# A nanobody against a hemerythrin-like domain

The target is a Campylobacterota protein containing a hemerythrin-like metal-binding domain: MEFYMIELNTIPLVPIDSMNETHLEEVEIINTLLTQLQAKADFVVISKTFEELLEHMQEHFATEEKMMQDAHYPSFRMHKADHDKVLNETRYAEMEWRNRKEIDALKAYFEEEILTWLDQHIKAMDTPMADFLGTKHARYGL

The binder is a nanobody, and it starts as: QVQLVESGGGLVQAGGSLRLSCAASGSTSGARSRGWYRQAPGKQRELVAAILRTGNAYYADSVKGRFTLSRDNAKNTVYLQMNSLKPEDTAVYYCNVRKGQRYWGQGTQVTVSS

Here is the predicted structure of the unmutated complex.
Amino acid sequence: MEFYMIELNTIPLVPIDSMNETHLEEVEIINTLLTQLQAKADFVVISKTFEELLEHMQEHFATEEKMMQDAHYPSFRMHKADHDKVLNETRYAEMEWRNRKEIDALKAYFEEEILTWLDQHIKAMDTPMADFLGTKHARYGL
Amino acid sequence: QVQLVESGGGLVQAGGSLRLSCAASGSTSGARSRGWYRQAPGKQRELVAAILRTGNAYYADSVKGRFTLSRDNAKNTVYLQMNSLKPEDTAVYYCNVRKGQRYWGQGTQVTVSS
């Protein structure tokens, strides 16, 4: 597979712009990682960026989960389960990276799995969540 | 703690230009993003542009090609160059820094007359 970068303006948007900005930050870290993998950067450099991505994902998911809990969002458990699944898969991918140090395998994982998951997750789960939260705020603001 | 001060707003005719500045006091080292939101009367605050940690910039479709975001790390300042202004760009513009939490300026009014 050829080198792949995501244009920031192609990321699906939801009606809550702080969520959109968090998604932009996350894609920027993913693009940094993909750039380092394409350039065959040093193991330490790639590993630091990967650690940063995992930290950002954890903060991203925790923030959304708190918003859902505070709003009593009916689909909270299903949404959180998808967060937990991808986070566990990404932690497993980091373990594989540290053990095997295989640049092309890690690059393919992000290009084929994580970017696809992010697009689908924003469209299928974050959008209904943001619509629900907007409806609740509008009701209270009336 | 980060404090943000916007400047450069004002009244301008359609087709004109303005340059907004956002000076930060306190460290913005390690900030995940810096940028600009805007809010027109009766509307929700919307993201206009953001510059990410690597220097890569995002622009909302409504401003892409007309607005340019830049930063001067020595002055700890972010700029929004706004060209080809339209009446629809009329809003209070807020600068924003995301460093753990979000920090906001007090806003600067931009008014574009036809």

The site is mostly helical and strongly acidic. The target presents D17, E21, E25, E28, E52 and E59, along with the hydrophobic L8 and L24, and the nanobody meets them with its three CDR loops and some framework residues. We number sequentially along each chain, without an antibody numbering scheme. Every structure and outcome here is a computed prediction, untested by experiment.

## Around the target's E21 and E25

We begin with R98S and R102S in the binder's CDR3. R98 forms a salt bridge to the target's E25, while R102 forms one to E21 and hydrogen bonds to the backbone of S18. The pair is predicted to be strongly deleterious, with no reliable pose. Losing two positive charges against this acidic surface is the likely cause, though we cannot divide the blame.

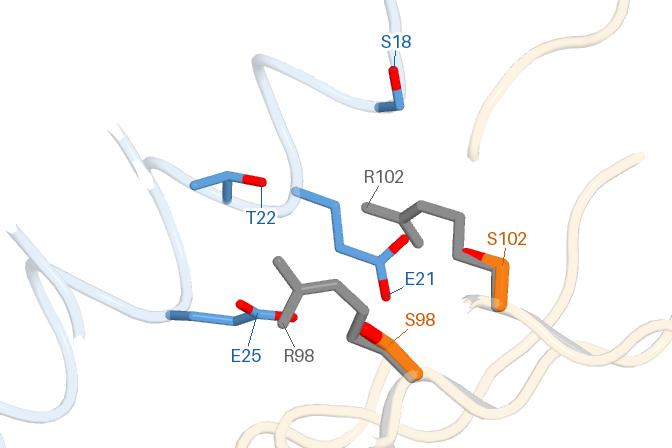
R98S and R102S laid onto the earlier pose near S18, E21 and E25, with old side chains gray, new ones orange and target residues blue. Here and below, any dashes link polar atoms that lie close in one sampled model; a bond that most other predictions lack is treated as absent in the text.

Next is S33I in CDR1, where the serine hydrogen bonds to both E21 and E25. It comes out far behind in the prediction, and its placement is uncertain. Isoleucine probably crowds the two carboxylates without offering a hydrogen bond.

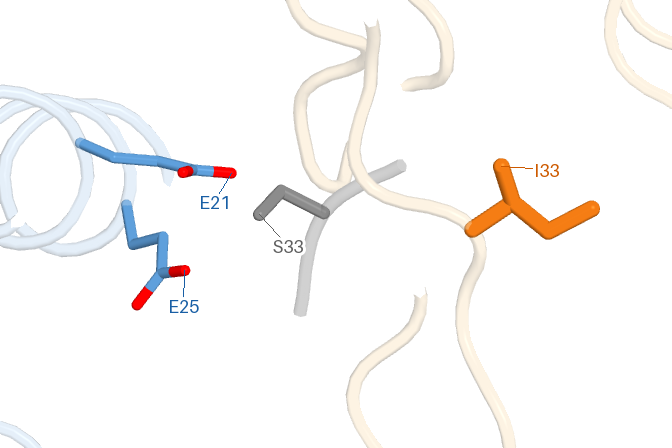
S33I laid onto the earlier pose, beside E21 and E25.

S33H replaces the same serine with histidine. This is predicted to be neutral, so we keep serine. Histidine rests against E21 and still hydrogen bonds to E25, while some neighboring contacts rearrange. That suggests hydrogen bonding matters more here than small size.

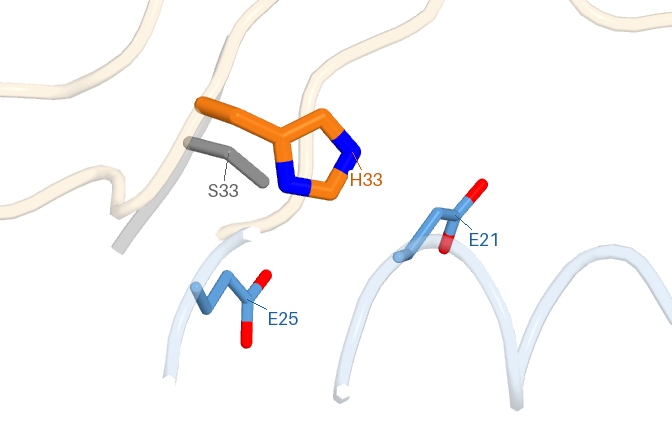
S33H with E21 and E25.

## CDR2 and the central contacts

N56S changes a CDR2 residue that only grazes the target's L8. The edit is predicted to be deleterious, and the pose becomes unreliable. So faint a contact does not explain the loss.

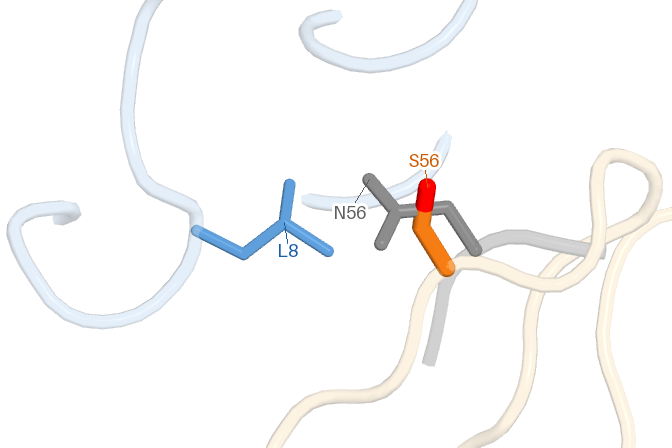
N56S near L8.

Y59R alters a binder residue whose backbone hydrogen bonds to the target's N9. It falls far behind in the prediction, without a dependable pose. Arginine has the same backbone, so the contact leaves this unexplained.

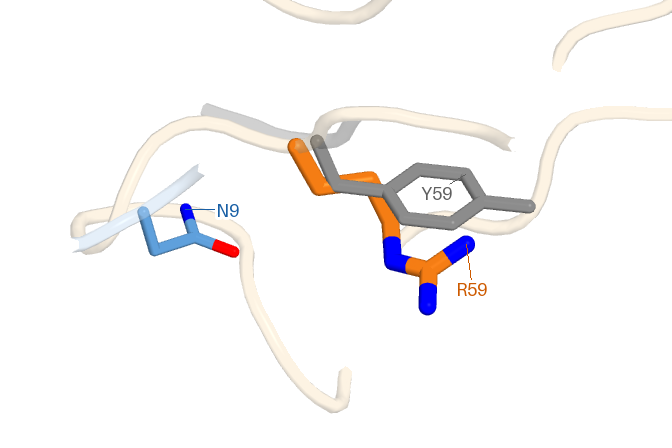
Y59R near N9.

With R102G, we remove only the side chain that holds S18 and E21. The prediction is strongly deleterious, with no trustworthy placement. Glycine can replace neither interaction and may also loosen CDR3.

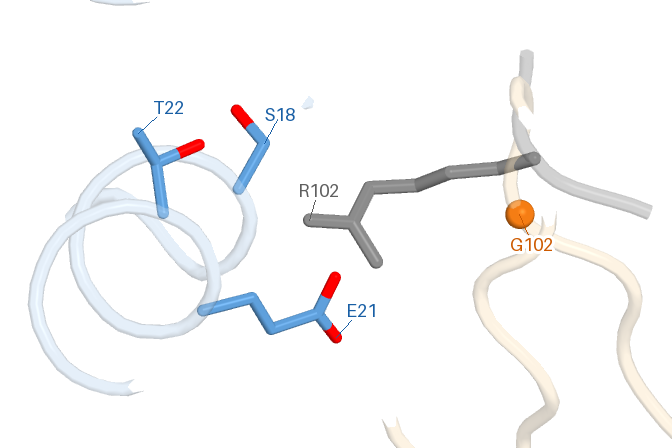
R102G with S18, E21 and T22.

The next step combines R53N, at the binder's salt bridge to E52, with Y59W, at its backbone link to N9. The design comes out far behind, its pose unresolved. The lost charge could be responsible, but so could the larger ring.

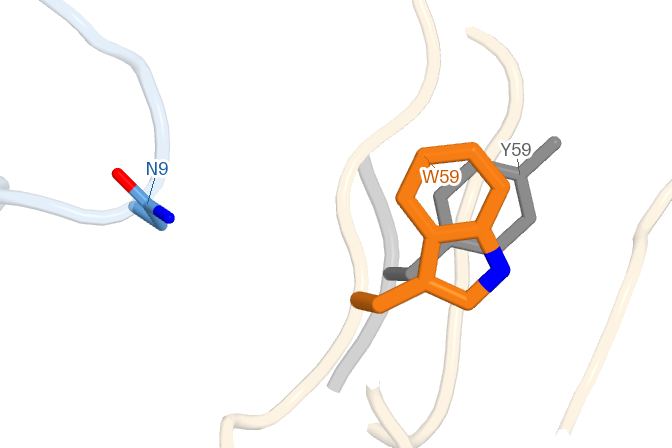
Y59W near N9.

Now come L52V and T54Y. The binder's L52 lies against the target's L8, E25 and E28, and T54 hydrogen bonds to E28. Together the edits are predicted to be strongly deleterious, and no convincing pose emerges. Valine may fall short of the surface, or tyrosine may crowd E28.

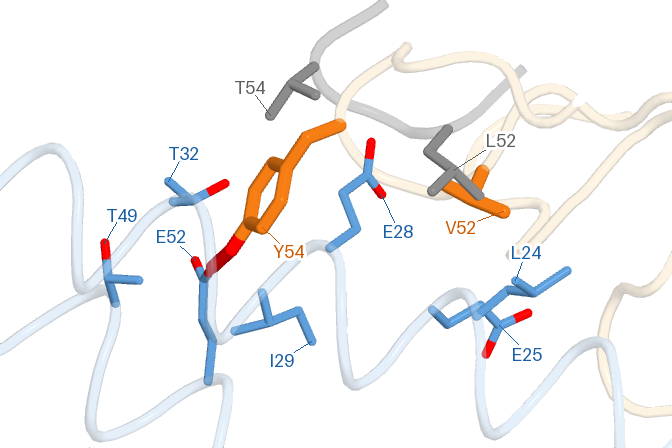
T54Y and L52V with L24, E25, E28 and I29.

L52S changes that leucine again, alongside Y58W, whose tyrosine touches the target's L8, N9 and L24. This pair also lands far behind, with no secure placement. Serine gives up hydrophobic surface, a plausible cause, but we cannot judge the tryptophan separately.

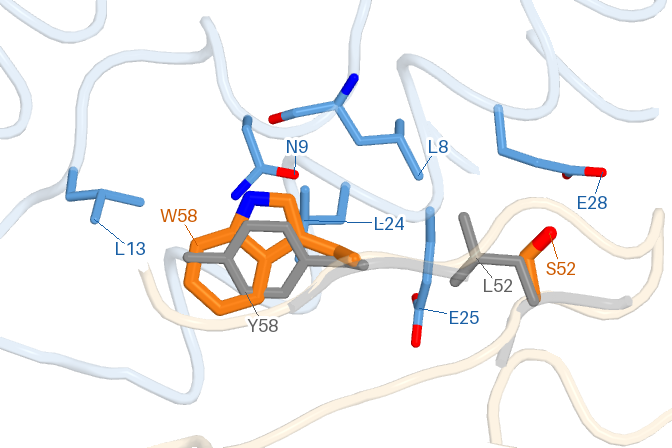
Y58W and L52S laid onto the earlier pose, near L8, L13, L24 and E28.

S33A and L52R change the serine between E21 and E25 and the leucine beside L8. The predicted effect is strongly deleterious, and the pose is again uncertain. Either the missing hydroxyl or a charge near the target's leucines could account for it.

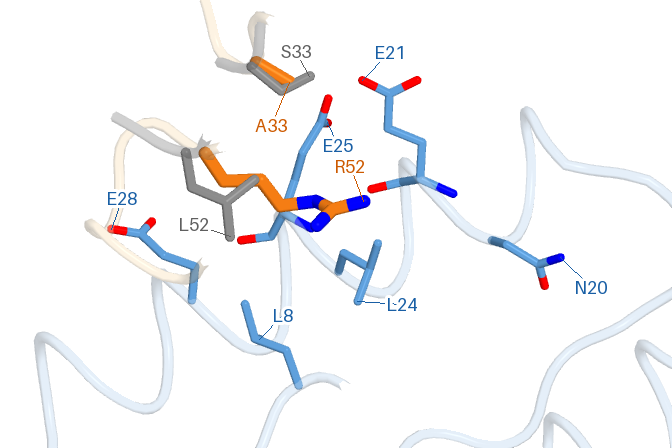
L52R and S33A laid onto the earlier pose, near L8, E21, E25 and E28.

## Toward the target's H56 and E59

G100K adds a side chain at a CDR3 position with no consistent target contact. It is predicted to be beneficial and replaces the starting design as the running best. The lysine forms a salt bridge with E59, so the gain plausibly comes from reaching an acid that glycine could not.

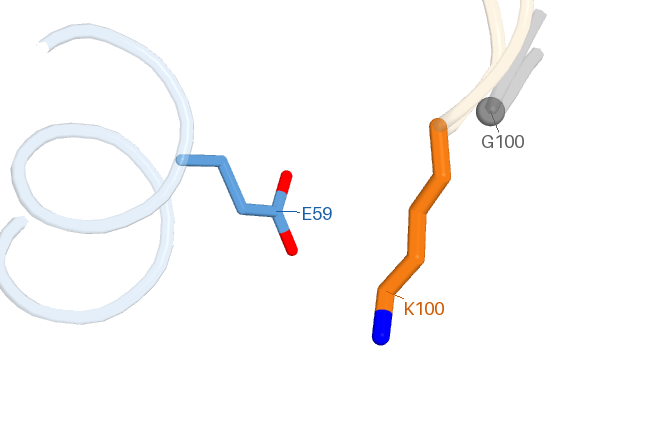
G100K with E59.

R32Y replaces a CDR1 arginine that touches E25 and H56 and pairs with E59. It comes out ahead in the prediction, and we carry it forward. Tyrosine gives up the salt bridge, keeps E25 and H56, and adds I29. The ring probably covers this partly hydrophobic spot better, while K100 can supply the charge for E59.

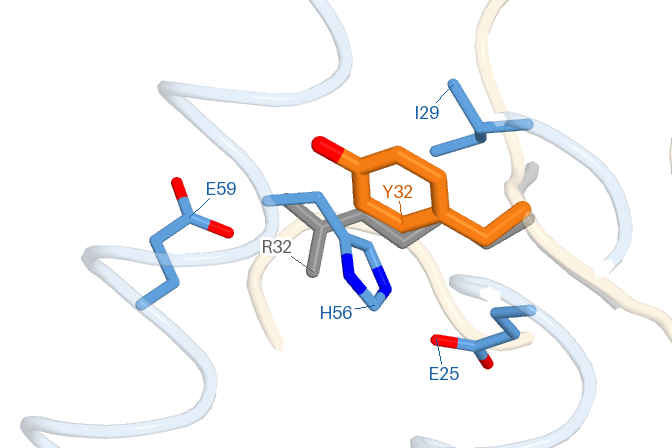
R32Y with E25, I29, H56 and E59.

We then try A57V, where alanine just brushes L8, with K100A, where lysine pairs with E59. The combination is predicted to be neutral and is set aside. Valine makes no lasting contact, and A100 scarcely reaches E59. The binder's R98 now bridges to E59, which may compensate.

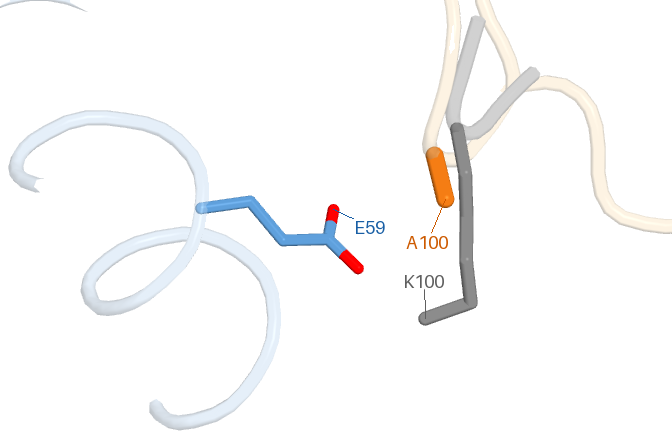
K100A with E59.

## From the target's S18 to its leucines

R102Y replaces the arginine that contacts S18 and pairs with E21. This edit is predicted to be deleterious. Tyrosine hydrogen bonds to E21 and the S18 backbone, but the salt bridge is gone. Those bonds may explain why it suffers less than glycine did, although they apparently cannot replace the charge.

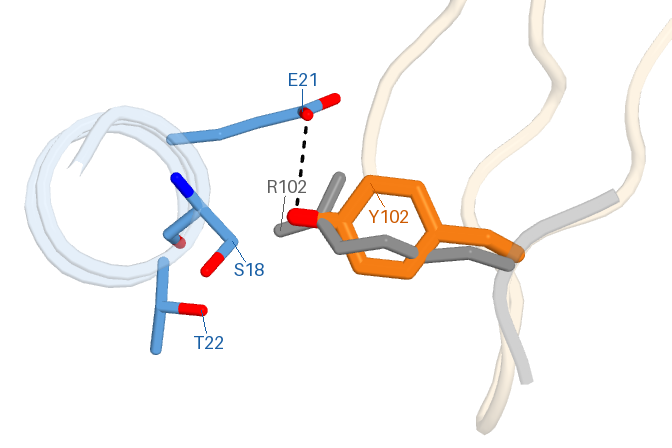
R102Y with S18, E21 and T22.

A50L enlarges a CDR2 residue in marginal contact with E21. The prediction is about level, so alanine stays. Leucine settles against E21 and L24, but the binder's L47 loses E21, L52 loses L24 and Y37 stops resting on D17. It seems to redistribute contact more than add it.

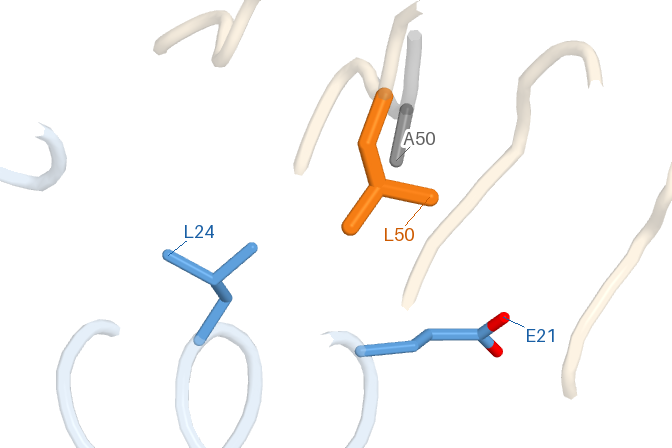
A50L with E21 and L24.

Y32H comes with Y58T. In the running best, Y32 covers E25, I29 and H56, and Y58 touches L24. The pair comes out far behind in the prediction. Histidine no longer reaches I29, threonine still touches L24, and the binder's L52 loses L8. Both substitutions reduce hydrophobic surface, and either could be responsible.

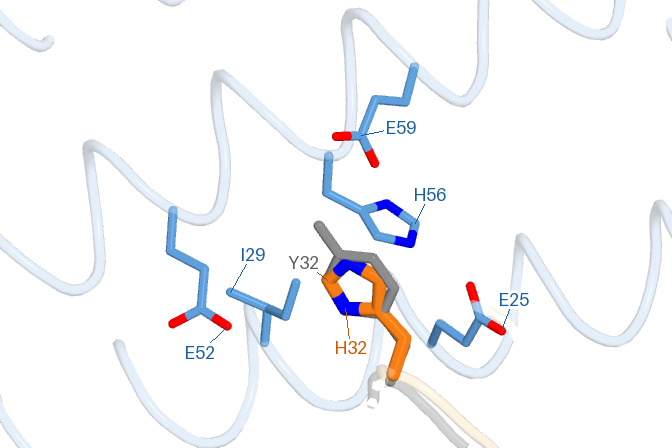
Y32H with E25, I29, H56 and E59.

L52N alone replaces the leucine, which now contacts L8, L24 and E28. It is predicted to be strongly deleterious, with no credible pose. Asparagine is similar in size but polar, so hydrophobic character probably matters here. That fits the earlier serine and arginine results, while the valine result hints that reach matters too.

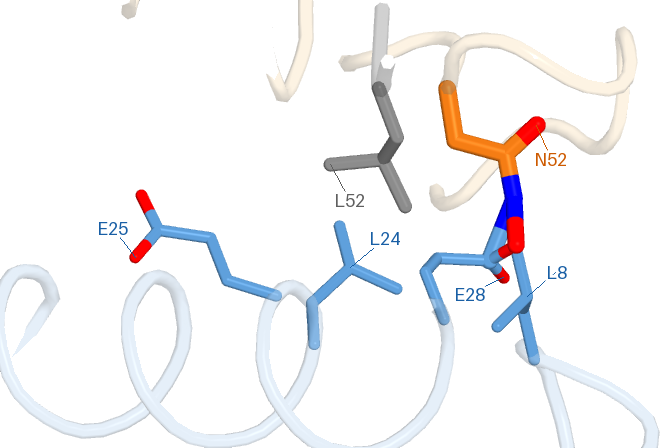
L52N with L8, L24, E25 and E28.

R53K, at the salt bridge to the target's E52, is paired with Y58W, at the contact with L24. The design comes out ahead in the prediction and becomes the running best. Lysine keeps the bridge, and tryptophan spans L8, L13 and L24. Broader hydrophobic coverage is an appealing explanation, but neither edit is isolated. Tryptophan was also in the L52S design that fell far behind, so its context appears to matter.

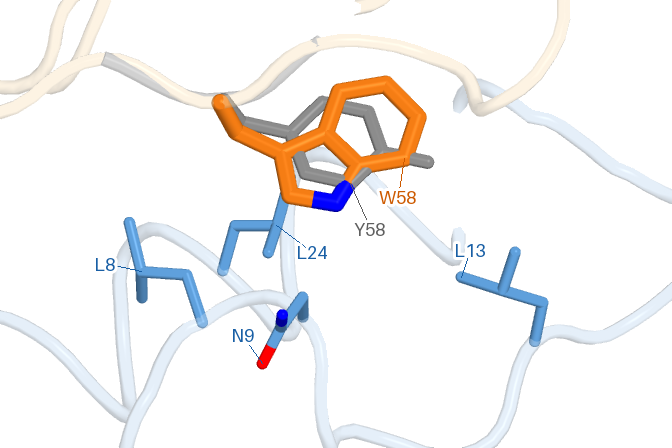
Y58W with L8, N9, L13 and L24.

## The whole interface

The best design overall carries R32Y, R53K, Y58W and G100K: QVQLVESGGGLVQAGGSLRLSCAASGSTSGAYSRGWYRQAPGKQRELVAAILKTGNAWYADSVKGRFTLSRDNAKNTVYLQMNSLKPEDTAVYYCNVRKKQRYWGQGTQVTVSS

It comes out far ahead of the start in the prediction, with a confidently modelled interface. In this model R98 bridges both E25 and E59, and K100 is no longer among the clear contacts.

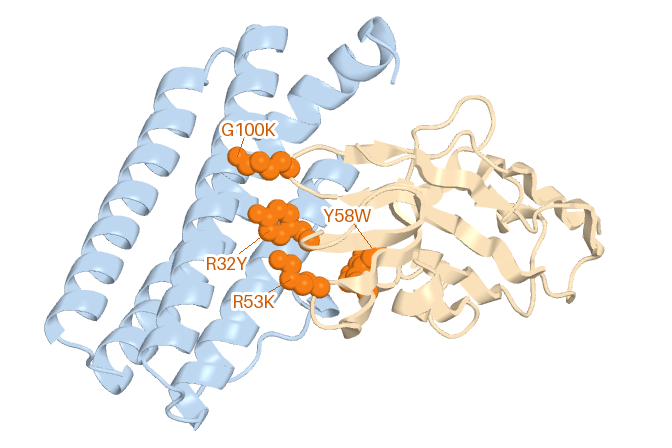
The final complex, with the target pale blue, the binder pale orange and side chains that differ from the start as orange spheres.

So what does this target want? The predictions favor positive charge aimed at its acids: arginine at binder position 102 for E21, a basic CDR3 residue within reach of E25 and E59, and lysine or arginine at 53 for E52. They favor a hydrogen-bonding side chain, serine or histidine, at 33. The binder's T54 and N56 hydrogen bond to E28 in the final model, while framework Y37 and L47 hold D17 and E21.

Around those polar contacts, the predictions favor hydrophobic coverage: tyrosine at 32 over the target's I29 and H56, leucine at 52 beside L24, and a large aromatic at 58 over L8, L13 and L24. They argue against stripping the CDR3 arginines, putting a nonpolar residue at 33, making 52 polar or replacing Y59. Even on this acidic surface, the value of a positive charge depends on where it sits.